The target was a ribonuclease HI family protein from the Patescibacteria group.

Target sequence: MMQSMINLQATDQVKIFSDGGARGNPGPAATGYVVIVGEEVVWEDKNYLGETTNNVAEYEAIKQALSKIASLPLLPKSIDCFLDSELVVKQLKGEYKIKQAHLALHATQVYQLIKQMKERGCAQISFNYVPRTQNKAADALVNQALDAQAKL

Starting binder sequence: QTEAEAVAYVARNGLEQELRAAPNLREPAGADEEELTRRLDANVPGLSPEQRVTRMYLKAKRSLLGPPQ

All structures and binding effects described here were computed, not measured.

## Step 1: L25V+K61H

In predicted binding, L25V+K61H was a large step backward from the starting design, which remained the baseline. The binder's loop residue Leu25 had touched target Lys99 and Ala101, with a backbone hydrogen bond to Lys99, while Lys61 in helix 3 lay against target Tyr111. The variant could not be placed reliably, and either mutation could have been responsible.

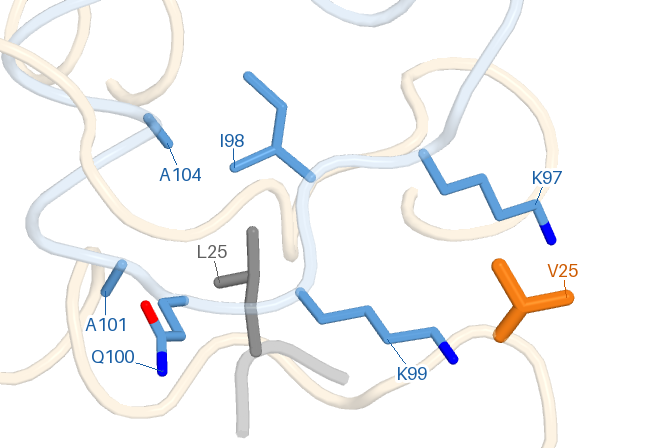
L25V overlaid on the earlier pose near target Lys99 and Ala101, with the old side chain gray, the new one orange and target residues blue. Each close-up shows one of several predicted models, with close polar atoms joined by dashes; some don't hold up in repeat predictions, and the text doesn't count them.

## Step 2: E27Y

There was reason to expect that E27Y strengthened binding. The binder's loop residue Glu27 had only grazed target Lys97 and Ile98; tyrosine rested against Lys97 and hydrogen-bonded to the Ile98 backbone. These gains apparently outweighed a lost contact between binder Val53 and target Ala101. This became the baseline.

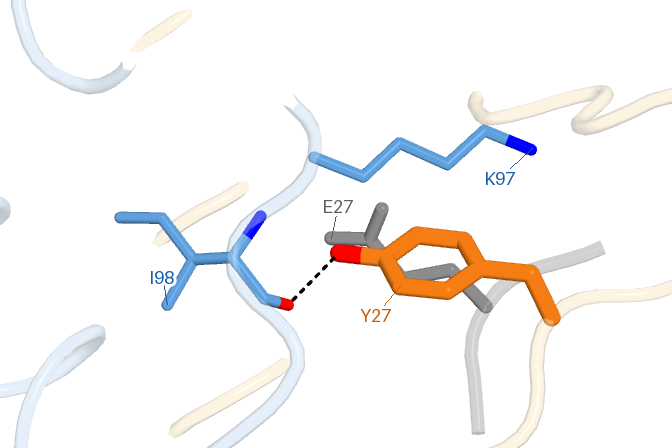
E27Y beside target Lys97 and Ile98.

## Step 3: E50D+K61H

The call for E50D+K61H was that predicted binding fell sharply, so it was dropped. Binder Glu50, in helix 3, had only brushed target Ala101, and Lys61 had contacted target Tyr111. No dependable pose emerged. K61H, shared with step 1, was a suspect but had not been tested alone.

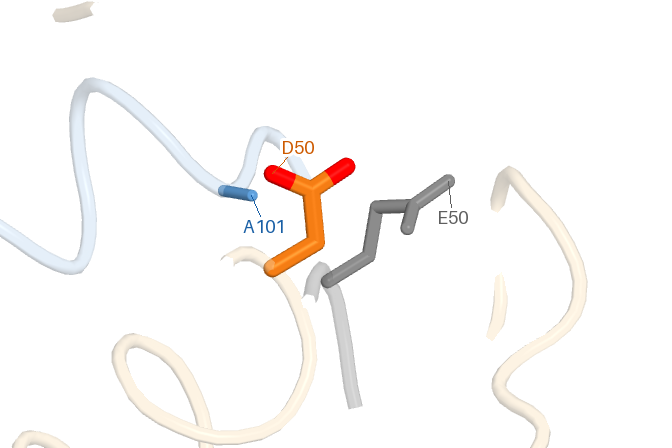
E50D near target Ala101.

## Step 4: Y27F

For modelled binding, Y27F was a setback, and Tyr27 stayed. Phenylalanine kept the contact with target Lys97 but, lacking a hydroxyl, lost the hydrogen bond to the target's Ile98 backbone. Binder Val7 also lost target Gln109. The comparison suggested that tyrosine's polar tip contributed something beyond its ring.

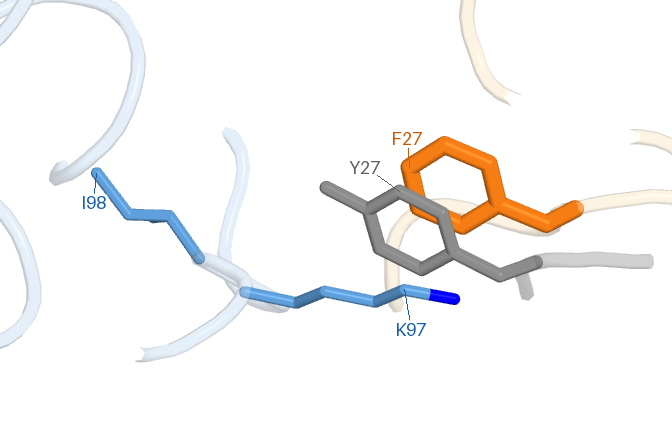
Y27F beside target Lys97 and Ile98.

## Step 5: L19A+L64A

L19A+L64A was expected to make binding much weaker and was discarded. Binder Leu19, in helix 1, had covered target Ala101 and His102, and Leu64, in helix 3, had covered target Tyr111 and Ile114. Trimming both probably removed too much nonpolar surface, and the binder's placement became uncertain.

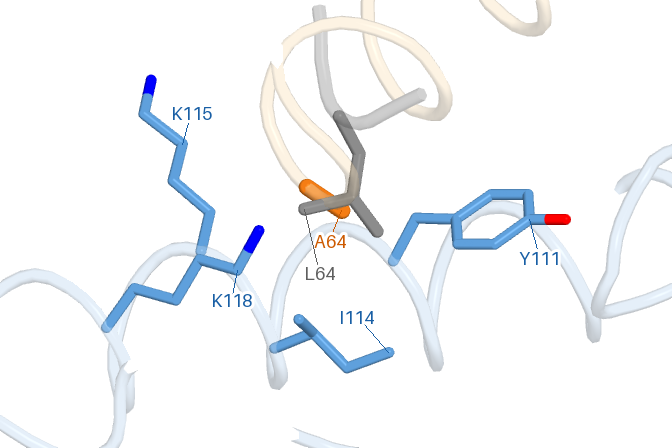
L64A near target Tyr111, Ile114, Lys115 and Lys118.

## Step 6: A11Q+Y57F

For A11Q+Y57F, computed binding was far down, and the baseline held. Binder Ala11, in helix 1, had scarcely reached target Gln109, whereas Tyr57, in helix 3, nestled among target Ile98, Ala104, Ala107 and Tyr111. Without a credible pose, the added bulk at 11 and the missing hydroxyl at 57 could not be weighed separately.

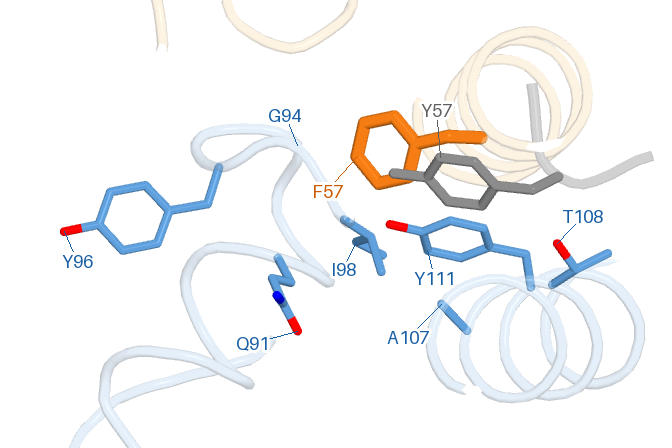
Y57F among target residues including Ile98, Ala107 and Tyr111.

## Step 7: L25Y+A31S

In terms of predicted binding, L25Y+A31S was a major loss and was not kept. Binder Leu25 had lain along target Lys99, Gln100 and Ala101, and Ala31, in helix 2, against target Lys97. One site gained a bulky ring and the other a polar hydroxyl, but the modelled complex was too uncertain to show which mattered.

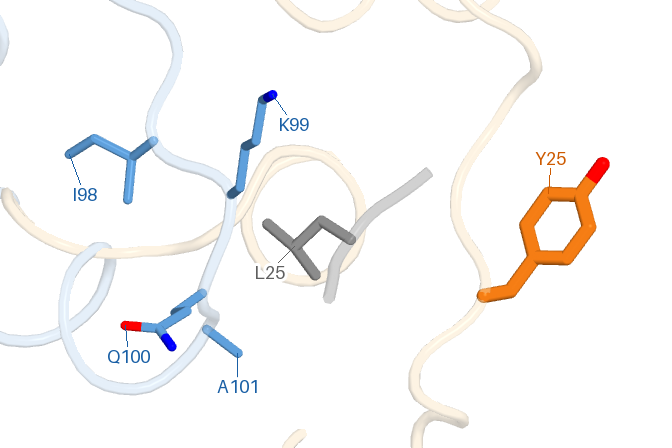
L25Y overlaid on the earlier pose beside target Ile98 to Ala101.

## Step 8: A31Y+K61H

The expectation for A31Y+K61H was much weaker binding, leaving the baseline unchanged. It altered the binder residues touching target Lys97 and Tyr111, respectively, and gave no trustworthy pose. Every variant containing K61H had now fared badly, though always with a second mutation.

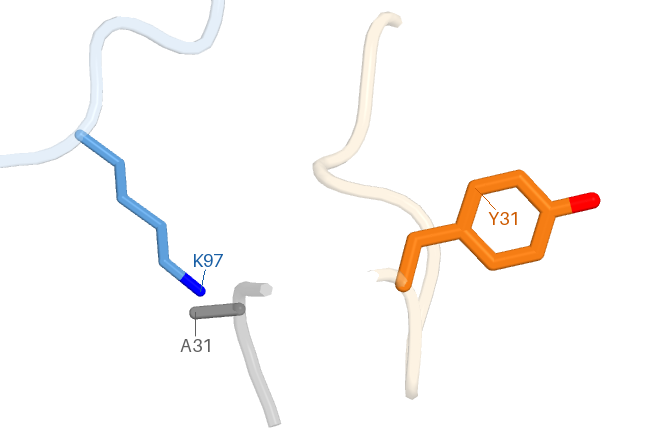
A31Y overlaid on the earlier pose near target Lys97.

## Step 9: N24E+L25R

The prediction for N24E+L25R was that binding went up, and it became the baseline. The binder's loop residue Asn24 had touched only target Lys99. In a shifted pose, Glu24 lay among target Leu87, Ile98, Lys99, Gln100 and Leu103, hydrogen-bonding to Gln91 and the backbones of Lys99 and Gln100. A carboxylate is well suited to accepting such bonds.

Binder Arg25 gave up leucine's contacts and only skimmed target Leu87 and Lys97. Helix 1 traded contacts too: Val10 reached target Ala101 and His102, and Glu18 bonded to His102, while Val7, Glu16 and Leu19 each lost a partner. Glu24 looked important, though the mutations were not separated.

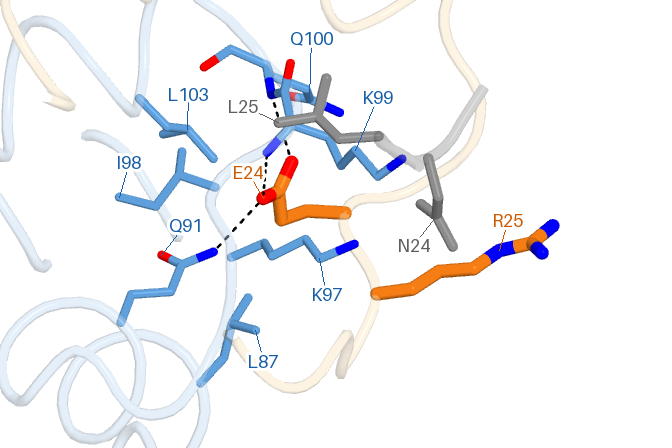
N24E+L25R near target Gln91, Lys99 and Gln100, with the old binder overlaid on the new pose.

## Step 10: R26E+L64F

In modelled binding, R26E+L64F fell behind the baseline and was set aside. The binder's loop residue Arg26 had formed a salt bridge with target Glu86 and leaned on Tyr96; glutamate paired with target Lys97 instead. Binder Phe64 kept target Tyr111 and Ile114 but exchanged Lys118 for Phe127. The pose moved and helix 1 lost its step 9 gains, which the new contacts apparently did not repay.

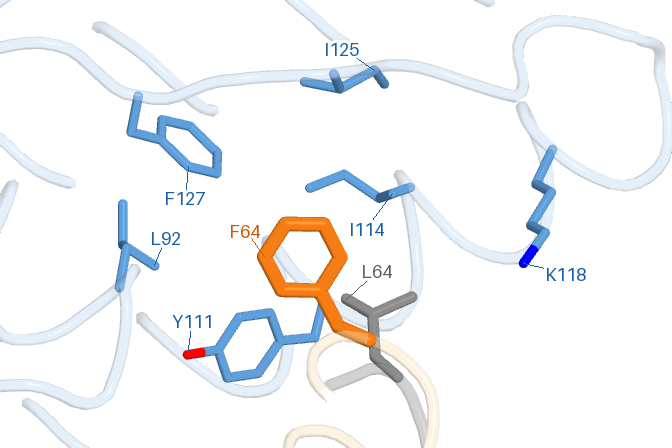
L64F near target Tyr111, Ile114, Lys118 and Phe127.

## Step 11: P23H+E24S

There was reason to expect weaker binding from P23H+E24S, so the baseline stood. Binder Pro23 had only grazed target Gln100, and histidine found no lasting partner. Ser24 lost all of glutamate's hydrogen bonds and just reached target Leu87, probably because it was too short. A new bond from binder Ser63 to target Lys115 did not compensate.

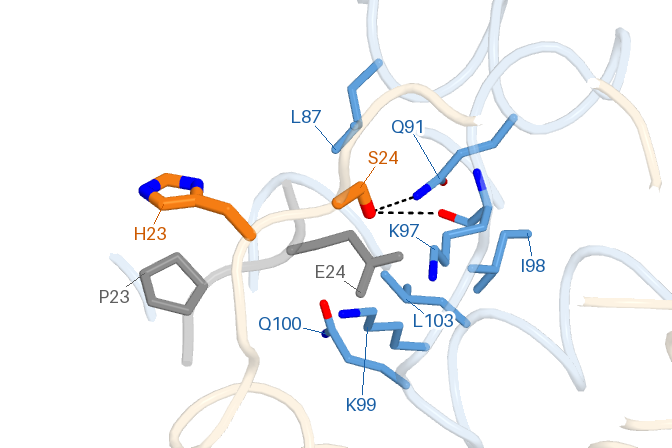
P23H+E24S near target Leu87, Gln91, Lys99 and Gln100.

## Step 12: Y27E+A60M

The call for Y27E+A60M was a rise in predicted binding, making it the baseline. Binder Glu27 kept tyrosine's backbone hydrogen bond and contact with target Lys97 and added salt bridges to Lys97 and Lys99. In helix 3, Met60 extended alanine's contact with target Tyr111 to Gln112, while Lys61 lost target Gly94.

Either mutation could have driven the gain. Glutamate had been the poorer residue at 27 in step 2, but the shifted pose apparently now brought it within reach of both lysines.

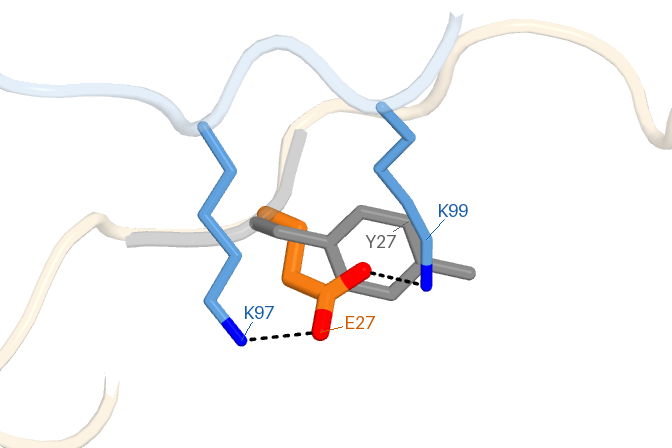
Y27E beside target Lys97 and Lys99.

## Step 13: E27W

For computed binding, E27W was a large step backward, and Glu27 was retained. Tryptophan spread across target Lys97, Ile98 and Lys99 but lost both salt bridges and the backbone hydrogen bond. As the pose shifted, binder Met56 gained target Thr108, while Val10 lost target Ala101 and His102, and Glu18 its bond to target Thr53. As with phenylalanine, ring contact seemed a poor substitute for polar bonds.

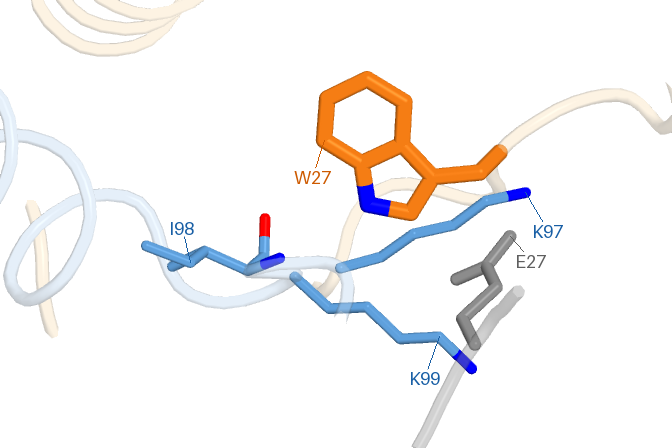
E27W beside target Lys97, Ile98 and Lys99, with the old binder overlaid on the new pose.

## Step 14: R26H+Y57L

R26H+Y57L was expected to weaken binding greatly and was not carried forward. At binder position 26, the shorter, mostly neutral histidine was unlikely to preserve the salt bridge to target Glu86. At 57, leucine removed the ring that had sat among target Ile98, Ala104, Ala107 and Tyr111. No reliable pose was available to confirm either explanation.

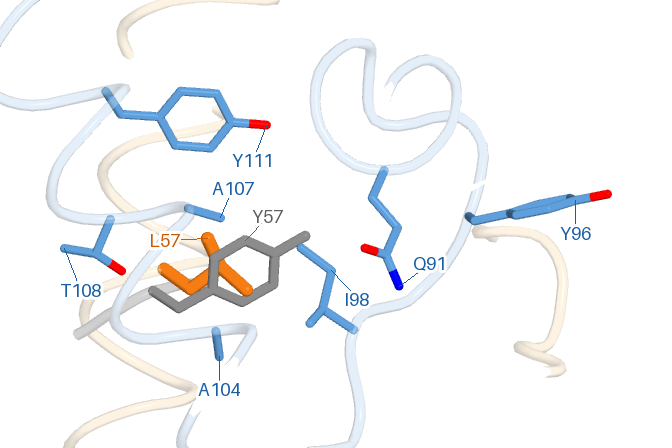
Y57L among target residues including Ile98, Ala104, Ala107 and Tyr111.

## Step 15: K61I

For K61I, predicted binding was steeply down, so Lys61 stayed. This mutation alone left the binder without a convincing placement, which lysine's contact with target Tyr111 did not fully explain. Its long, flexible, charged side chain may have offered something that neither isoleucine nor histidine could.

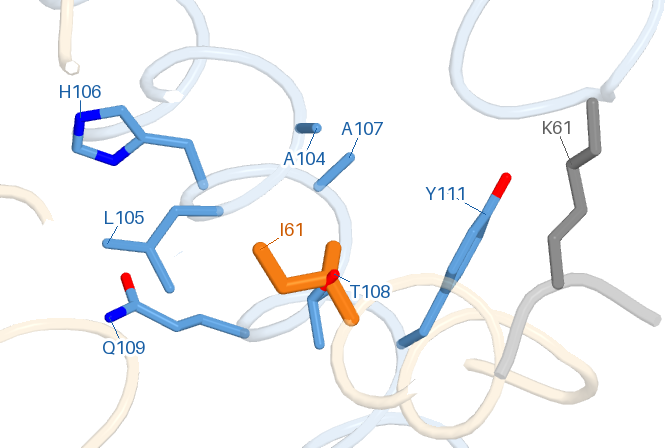
K61I overlaid on the earlier pose near target Ala107, Thr108 and Tyr111.

## Step 16: Q17L+L36E

In predicted binding, Q17L+L36E was neither a gain nor a loss, and the baseline was kept. Binder positions 17, in helix 1, and 36, in helix 2, made no persistent target contact before or after, which probably explained their tolerance.

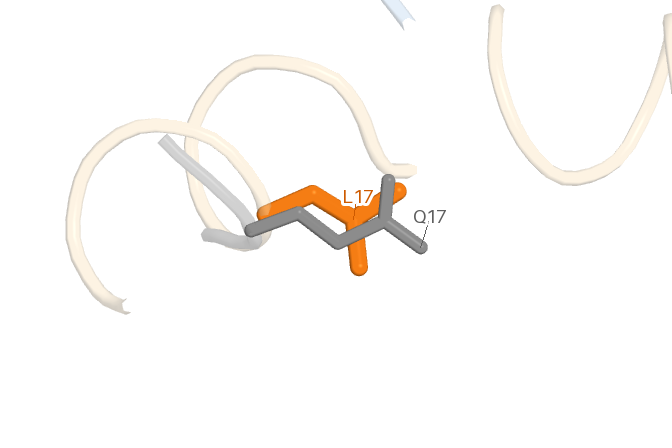
Q17L, with no target residue close enough to draw.

## Step 17: E24K+R25D

There was reason to expect that E24K+R25D weakened binding, and it was dropped. Binder Asp25 removed arginine's like-charge approach to target Lys99 but gained no steady contact. Lys24, unable to accept hydrogen bonds through its side chain, lost glutamate's network and only brushed Lys99. Binder Ala22 also lost its backbone bond to target Gln100. Any relief of repulsion appeared too small to offset these losses.

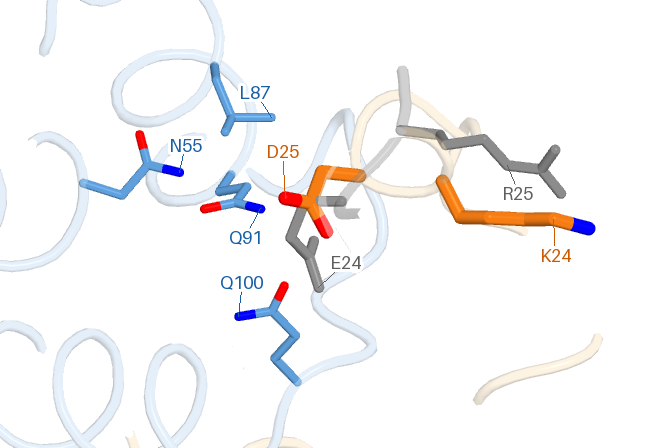
E24K+R25D near target Leu87, Gln91 and Gln100, with the old binder overlaid on the new pose.

## Final design

The best design came from step 12. It differed from the start by N24E+L25R+A60M, position 27 having returned to glutamate. Its predicted binding was far better than the start's, with a confidently modelled interface.

Final binder sequence: QTEAEAVAYVARNGLEQELRAAPERREPAGADEEELTRRLDANVPGLSPEQRVTRMYLKMKRSLLGPPQ

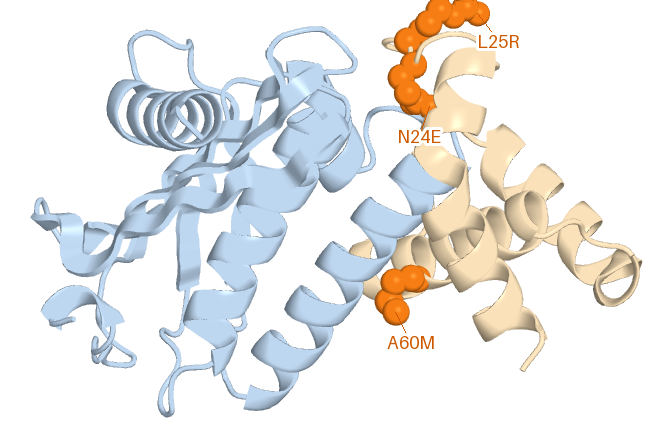
The final complex, with the target pale blue, the binder pale orange and side chains that differ from the start as orange spheres.

## What the target wanted

The predictions favored a polar binder loop running along target Glu95 to Gln100. Glu24 supplied a long hydrogen-bond acceptor for target Gln91 and the Lys99 and Gln100 backbones. Arg26 offered a positive charge to target Glu86, while Glu27 and Asp32 offered negative charges to target Lys97, with Glu27 also reaching Lys99.

Against the target's helical surface from Ala101 to Lys118, they favored largely nonpolar contact from binder Val7, Val10, Val53, Tyr57, Met60 and Leu64. The last three, together with Lys61, surrounded target Tyr111. Binder Glu18 added hydrogen bonds to target Thr53 and His102.

The clearest things to avoid, each shown by a single mutation, were phenylalanine or tryptophan at binder position 27 and isoleucine at 61. Paired mutations also argued, less directly, against histidine at 61, serine or lysine at 24, replacing Arg26 or Tyr57, and trimming Leu19 and Leu64 together.